Target, a YCII-related domain-containing protein from Spirosomataceae: MTQYAIIANDATDENALERRTAARTEHLENIKKLKASDNFIKAAAMLNDNGDMCGSIMLMQFEDRAAFDQYLASEAYVTQNVWGEIKVQEVKVAPI

Starting nanobody (VHH): QVQLQESGGGLVQPGGSLRLSCAASGLTNSIMMMGWFRQAPGKEREFVAMIDRVGTRTDYADSVKGRFTISRDNGKNTVYLQMDSLKPEDTAVYYCAASSAYYRDYYRPERYDSWGQGTQVTVSS

The predicted pose of the binder on its target:
Amino acid sequence: MTQYAIIANDATDENALERRTAARTEHLENIKKLKASDNFIKAAAMLNDNGDMCGSIMLMQFEDRAAFDQYLASEAYVTQNVWGEIKVQEVKVAPI
Amino acid sequence: QVQLQESGGGLVQPGGSLRLSCAASGLTNSIMMMGWFRQAPGKEREFVAMIDRVGTRTDYADSVKGRFTISRDNGKNTVYLQMDSLKPEDTAVYYCAASSAYYRDYYRPERYDSWGQGTQVTVSS
């Protein structure tokens, strides 16, 4: 499988955290399915100085970029406009 | 190291249609969104339309909404702008642009790190 990092910052409008909170259950449910299919490696929420969630770092693996893109199209934080800036980098996760 | 090449511009009468194409080459896996901008003589470059890499988000400038449609060809890294009901006000050089990140303020030209050389669209009676 090919491994990908998502580095995403949440949108910065006044309603962004509310949208993240509303989307979080669907996001976590989808991650559980991806873990069961061996597509999910690890994730963390980014925190600001107030301790509020303001972004995501995700490590994923898929057969190829097309399979990753198909996942990304269905990602709750994409479809519900939680993430305002999204970068994707191919990575090699250390096996520890 | 993304190269963009526009095509499909030309001269058309008011009410006519054109389809612009933008072919991307090079490090195309880095592209996270693509857009169309236009620049009329003596004016600033302005946003026309955007599509993200995965196709879940599209948007249009208010001046073209309902008349223009952005789309993407799966697997070819080609983006299209179907332009219907063309008006003289649509006369401009049309530029394709790409970014290595998705940004919510995609209407801003500075968010795009790759640009084509442009294709002329002229709408004249």
């Amino acid at each position: 499988m090919t491994q990908y990092a998502i580095i995403a910052n949440d949108a910065t409008d006044e309603n962004a955290l509310e949208r993240r909170t509303a989307a979080r259950t669907e996001h976590l449910e989808n991650i559980k399915k991806l873990k069961a299919s061996d597509n999910f490696i690890k994730a963390a929420a980014m925190l600001n100085d107030n301790g509020d969630m303001c972004g995501s770092i995700m490590l994923m693996q898929f057969e190829d970029r097309a399979a990753f893109d198909q996942y990304l199209a269905s990602e709750a934080y994409v479809t519900q406009n939680v993430w305002g800036e999204i970068k994707v980098q191919e990575v090699k996760v250390a096996p520890i | 190291q993304v190269q963009l090449q526009e095509s499909g511009g030309g001269l058309v009468q008011p009410g006519g249609s054109l389809r612009l194409s933008c072919a991307a080459s090079g490090l195309t896996n880095s592209i996270m969104m693509m857009g169309w901008f236009r620049q009329a003589p003596g004016k600033e470059r302005e946003f026309v339309a955007m599509i993200d890499r995965v196709g879940t988000r599209t948007d249009y400038a208010d001046s073209v909404k309902g008349r223009f449609t952005i789309s993407r060809d799966n697997g070819k890294n080609t983006v299209y702008l179907q332009m219907d009901s063309l008006k003289p006000e649509d006369t401009a050089v049309y530029y394709c642009a790409a970014s290595s990140a998705y940004y919510r303020d995609y209407y801003r030209p500075e968010r795009y790190d790759s640009w084509g050389q442009g294709t002329q669209v002229t709408v004249s009676s």

The site on the target combines helical residues, including Arg65, Asp69, Leu72, Ala73 and Val78, with a strand running from Gly84 to Val88. The binder's CDR2 faces the helical part, CDR3 lies along the strand, and CDR1 touches both. Numbering is sequential along each chain, with no antibody scheme applied.

All structures and binding effects here are computed and would need experiments to confirm them. Each variant is made from and compared with the current lead, initially the starting nanobody.

## Variant 1: V54Y

Binder Val54, in CDR2, sits against the target's Asp69, Leu72 and Ala73. What happens with tyrosine here?

Prediction: The variant is far less likely to bind, by the model. No reliable pose emerges, so its contacts are unknown. The ring may be too large for the space beside the helix.

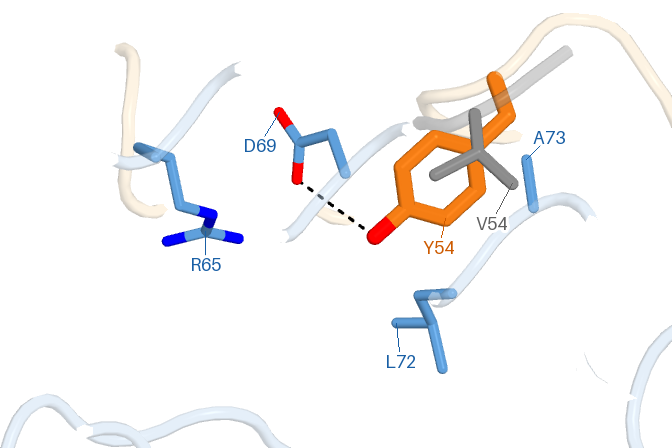
V54Y is shown with the old side chain gray, the new one orange, and target Arg65, Asp69, Leu72 and Ala73 blue. Dashes in these pictures mark polar contacts in a single prediction; the text counts only contacts that most of the models share.

## Variant 2: R53M

Binder Arg53, in CDR2, forms a salt bridge with target Asp69 but also touches the like-charged Arg65. How does neutral methionine compare?

Prediction: The calculation strongly disfavors it and cannot place the binder with confidence. Losing the salt bridge probably outweighs any relief from repulsion.

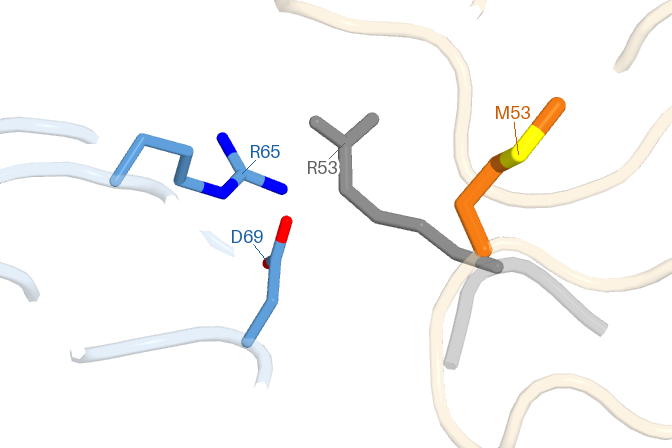
R53M is shown with target Arg65 and Asp69.

## Variant 3: Y103G

In CDR3, binder Tyr103 rests on target Glu85. What does removing its side chain do?

Prediction: Glycine is expected to hurt greatly, and the pose becomes uncertain. Lost packing and a floppier loop are both plausible causes.

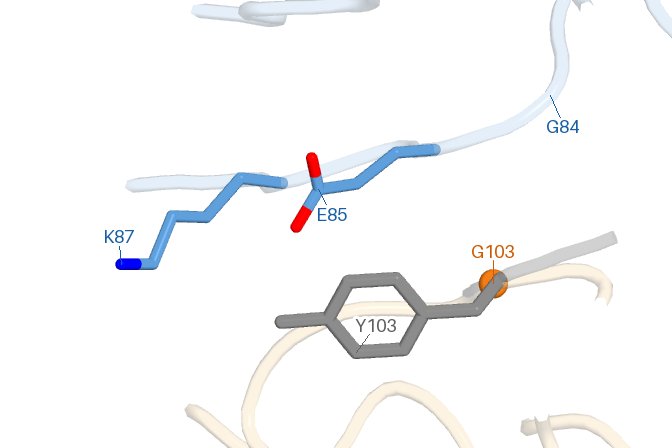
Y103G appears beside target Gly84, Glu85 and Lys87.

## Variant 4: Y102L

Binder Tyr102, in CDR3, touches target Gly84 and Ile86 and shares a backbone hydrogen bond with Ile86. How does leucine fare?

Prediction: This is a much poorer predicted binder. Leucine keeps the Ile86 interactions but loses Gly84. Elsewhere, binder Met32 loses target Ile86, and binder Val54 and Thr56 lose target Ala73, suggesting that the ring helps seat the whole nanobody.

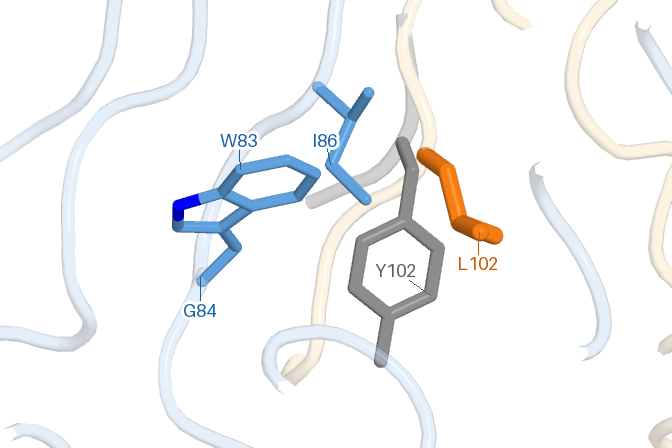
Y102L is drawn with target Trp83, Gly84 and Ile86.

## Variant 5: R57Y

Binder Arg57, in CDR2, lies against target Val78 and hydrogen-bonds to its backbone and to Asn81. What if it becomes tyrosine?

Prediction: The substitution is expected to hurt. Tyrosine finds no stable contact, and binder Arg53 and Val54 lose some helix packing, although binder Arg104 gains target Asn81. Arginine's reach and hydrogen-bond donors probably suit this spot better.

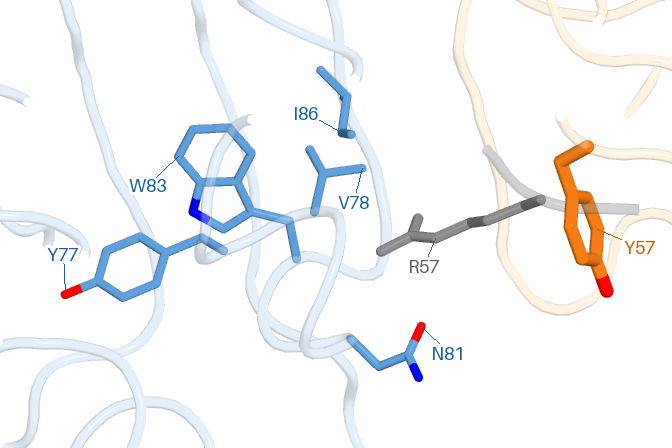
R57Y is shown among target Tyr77, Val78, Asn81, Trp83 and Ile86.

## Variant 6: Y103F

Phenylalanine keeps the ring of binder Tyr103, which meets target Glu85, but drops the hydroxyl. Does that matter?

Prediction: Binding is about equally likely, by the model, and the lead keeps tyrosine. The Glu85 contact survives, though binder Val54 loses target Leu72 and binder Tyr102 loses target Gly84. Set beside the glycine result, this suggests that the ring is the useful part.

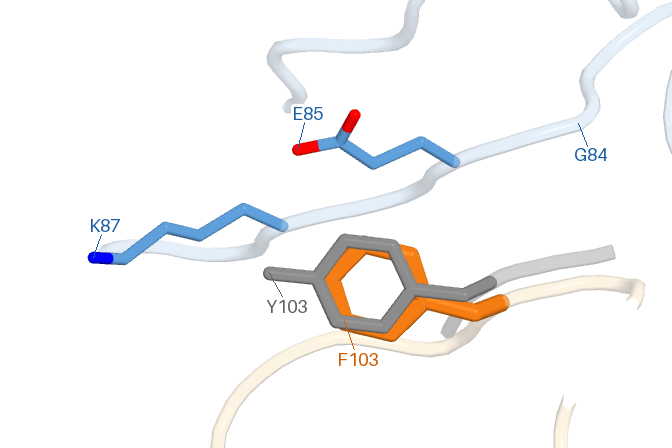
Y103F appears with target Gly84, Glu85 and Lys87.

## Variant 7: R53Y

Binder Arg53 lies against target Arg65 and pairs with Asp69. What does an aromatic replacement do?

Prediction: Tyrosine gives a far poorer predicted binder, with no dependable pose. Like methionine, it lacks a positive charge, which again points to the salt bridge.

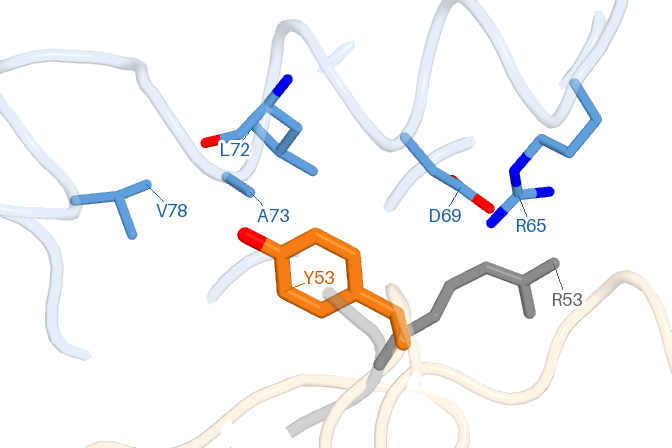
R53Y is drawn with target Arg65, Asp69, Leu72, Ala73 and Val78.

## Variant 8: V54K

Binder Val54 touches the target's acidic Asp69 as well as Leu72 and Ala73. How does positively charged lysine fare?

Prediction: It is heavily disfavored by the calculation, which settles on no trustworthy arrangement. With tyrosine also disfavored, the position seems to need a compact, nonpolar side chain despite the nearby acid.

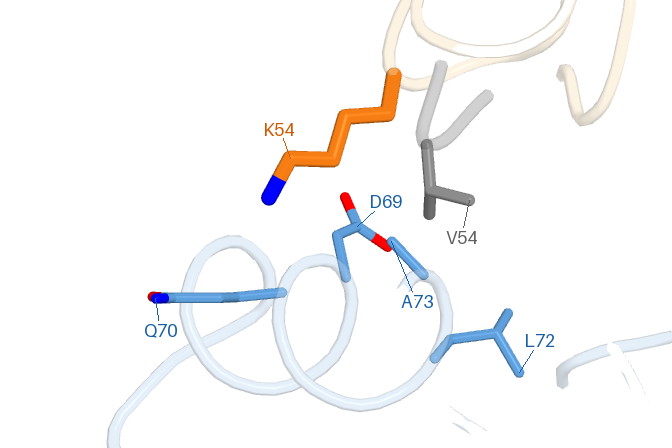
V54K is shown beside target Asp69, Gln70, Leu72 and Ala73.

## Variant 9: T56I

Binder Thr56, in CDR2, contacts target Ala73. What follows from isoleucine, which is similarly branched but larger and nonpolar?

Prediction: The variant is more likely to bind, by the model, and becomes the current lead. Ile56 reaches target Val78, while binder Arg57 loses its hydrogen bonds to Val78 and Asn81. The new hydrophobic contact apparently outweighs that loss.

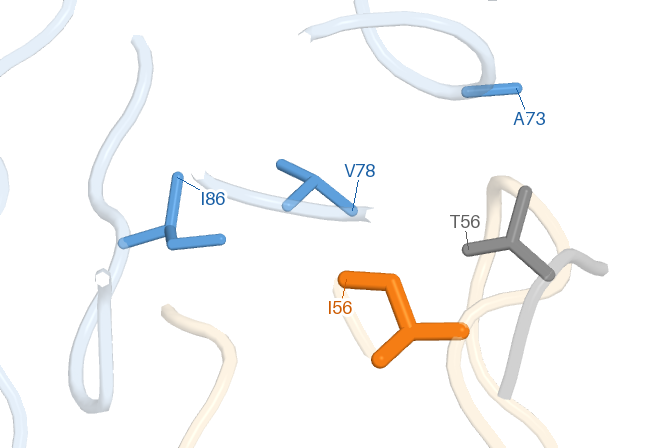
T56I appears with target Ala73, Val78 and Ile86.

## Variant 10: Y102F

In the current lead, binder Tyr102 meets target Ile86 through packing and a backbone hydrogen bond. What does removing its hydroxyl do?

Prediction: Phenylalanine is disfavored by the calculation. It keeps the same contacts, so they do not explain the result.

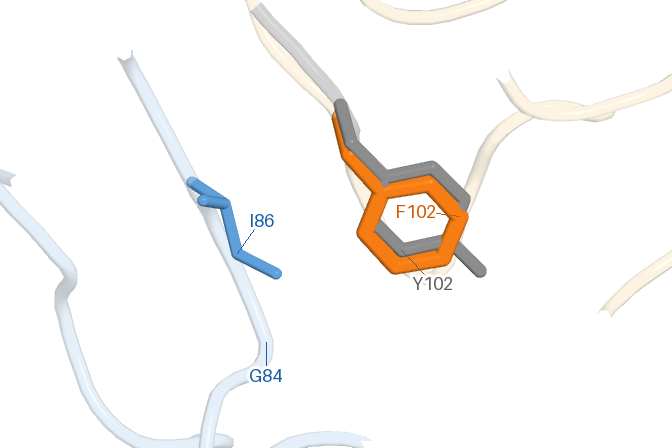
Y102F is drawn beside target Gly84 and Ile86.

## Variant 11: R104N

Binder Arg104, in CDR3, touches target Ala11 and Gly84, bonds backbone to backbone with Gly84, and lies near target Arg19. How does asparagine compare?

Prediction: The substitution is expected to help, and it joins T56I in the lead. Asn104 gives up Ala11 but keeps the Gly84 interactions, and binder Arg57 regains its bond to target Val78. Removing a positive charge near Arg19 may ease repulsion.

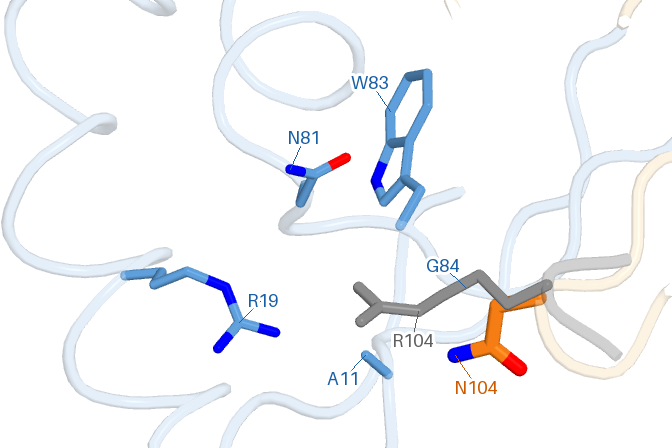
R104N is shown among target Ala11, Arg19, Asn81, Trp83 and Gly84.

## Variant 12: A101V

Binder Ala101, in CDR3, rests against target Lys87. What does valine's extra bulk do?

Prediction: The result is a better predicted binder, so A101V is carried forward. Val101 touches target Glu85 as well as Lys87. These side chains project from the same face of the strand, and valine probably packs against their nonpolar stems.

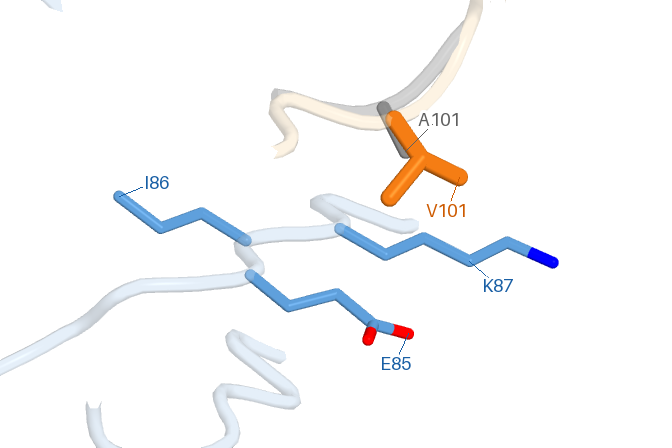
A101V appears beside target Glu85, Ile86 and Lys87.

## Variant 13: N104G

Binder Asn104 lies against target Gly84, and their backbones share a hydrogen bond. What changes with glycine?

Prediction: Binding is less likely, by the model. The backbone bond remains but the packing disappears, suggesting that a side chain here adds contact or steadies the loop.

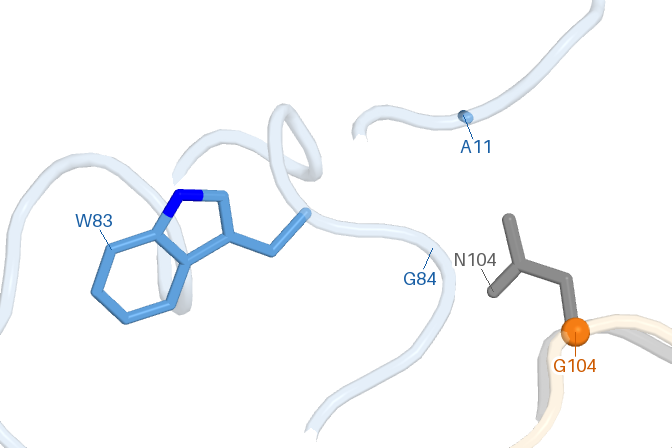
N104G is drawn with target Ala11, Trp83 and Gly84.

## Variant 14: Y102L

Binder Tyr102 touches target Gly84 and Ile86, with a backbone bond to the latter. How does leucine fare now that the lead carries T56I/A101V/R104N?

Prediction: It is again expected to hurt badly. Leucine retains only the Ile86 interactions. Binder Asn29 also loses packing against target Arg65, and binder Arg57 loses its bonds to the backbones of target Val78 and Trp83. Tyrosine still appears to help position the other loops.

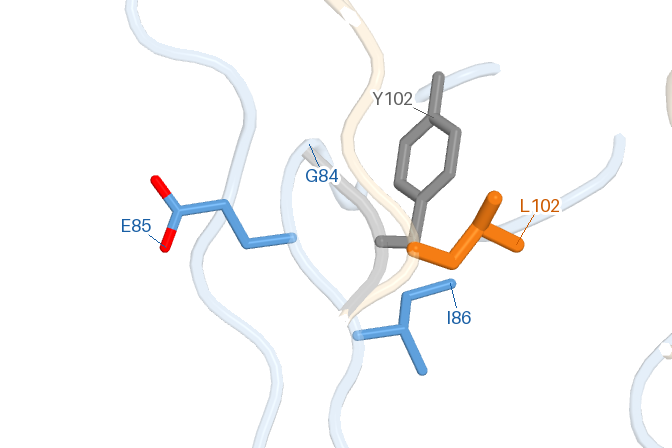
Y102L is shown with target Gly84, Glu85 and Ile86.

## Variant 15: M32L

In CDR1, binder Met32 covers target Ile86 and Val88. What difference does branched leucine make?

Prediction: The calculation has no clear preference, so methionine stays. Leucine keeps these contacts and adds target Lys87, while binder Arg57 gains a bond to the backbone of target Tyr77. Either hydrophobic residue seems adequate, and added contacts need not improve predicted binding.

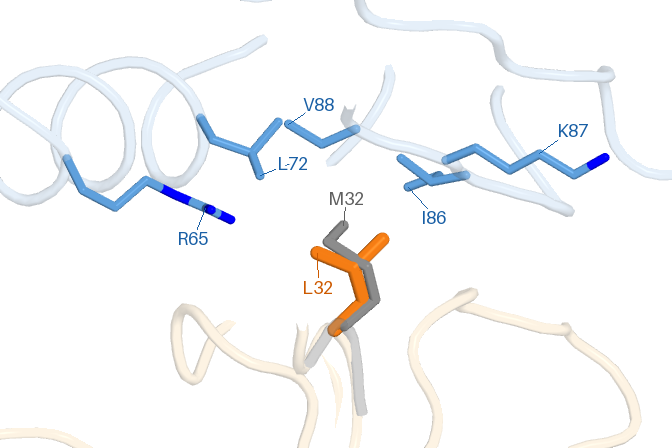
M32L appears among target Arg65, Leu72, Ile86, Lys87 and Val88.

## Variant 16: N104Y

Binder Asn104 meets target Gly84 through packing and a backbone bond. What does tyrosine bring?

Prediction: This variant is much less likely to bind, by the model. Tyr104 keeps the Gly84 interactions and hydrogen-bonds to target Thr12. Binder Arg57 gains contacts with target Val78 and Asn81, but binder Ile56 loses Val78. The ring may shift the nanobody, though the contacts do not readily explain so large a drop.

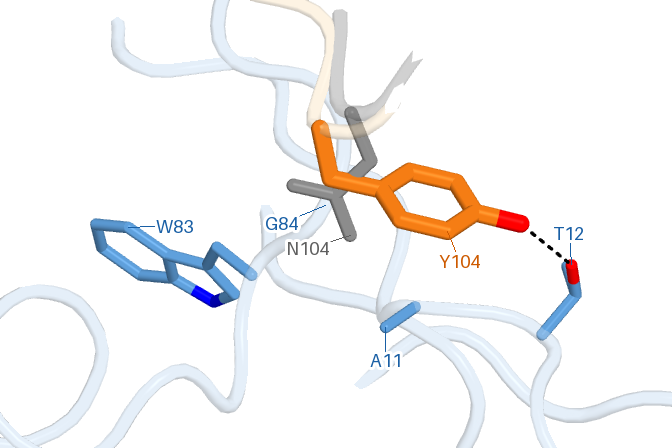
N104Y is drawn beside target Ala11, Thr12, Trp83 and Gly84.

## Variant 17: Y102R

Binder Tyr102 lies over target Gly84 and Ile86 and bonds to the Ile86 backbone. What happens with long, charged arginine?

Prediction: The calculation strongly disfavors it. The Ile86 interactions persist without the Gly84 contact. Binder Ile56 loses target Val78, and binder Arg57 loses its bonds to target Val78 and Trp83. As with leucine, removing the ring seems to unsettle CDR2.

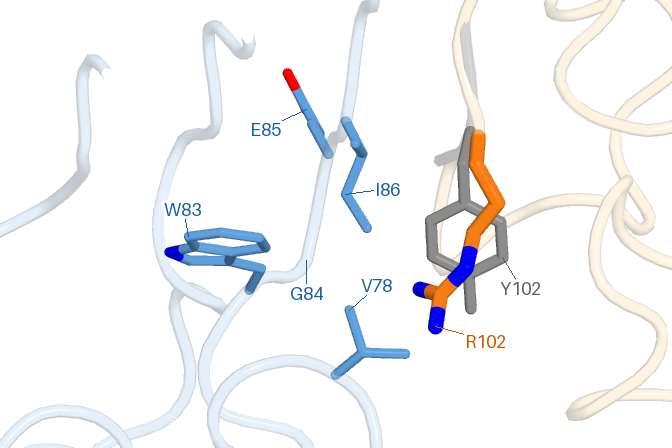
Y102R is shown with target Val78, Trp83, Gly84, Glu85 and Ile86.

## The final design

The best design overall carries T56I/A101V/R104N. It is a far better predicted binder than the starting nanobody, and its interface is modelled with confidence.

Final sequence: QVQLQESGGGLVQPGGSLRLSCAASGLTNSIMMMGWFRQAPGKEREFVAMIDRVGIRTDYADSVKGRFTISRDNGKNTVYLQMDSLKPEDTAVYYCAASSVYYNDYYRPERYDSWGQGTQVTVSS

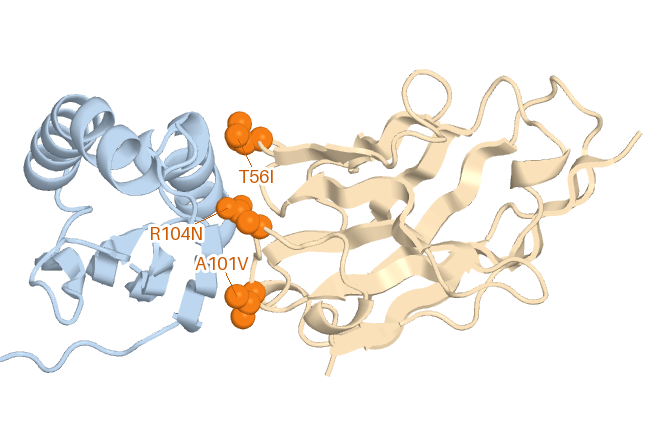
The final complex is shown with the target pale blue, the binder pale orange, and the T56I/A101V/R104N side chains as orange spheres.

## What this target wants

Against the target's helices, the predictions favor arginine at binder position 53 to pair with target Asp69, and compact valine at 54 against target Leu72 and Ala73. They also favor hydrophobic isoleucine at 56, which in the final design touches target Ala73, Val78 and Thr79, and arginine at 57 to reach the target's backbone.

Along the strand, binder positions 102 and 104 make backbone hydrogen bonds to target Ile86 and Gly84. These persist even in disfavored variants, so the side chains matter too. The predictions favor valine at 101, tyrosine with its hydroxyl at 102, an aromatic ring at 103, and modestly sized, neutral asparagine at 104. Methionine and leucine serve about equally at 32.

The predictions argue against removing the charge at binder position 53, placing a large or charged residue at 54, putting tyrosine at 57 or 104, replacing Tyr102, and trimming 103 or 104 to glycine.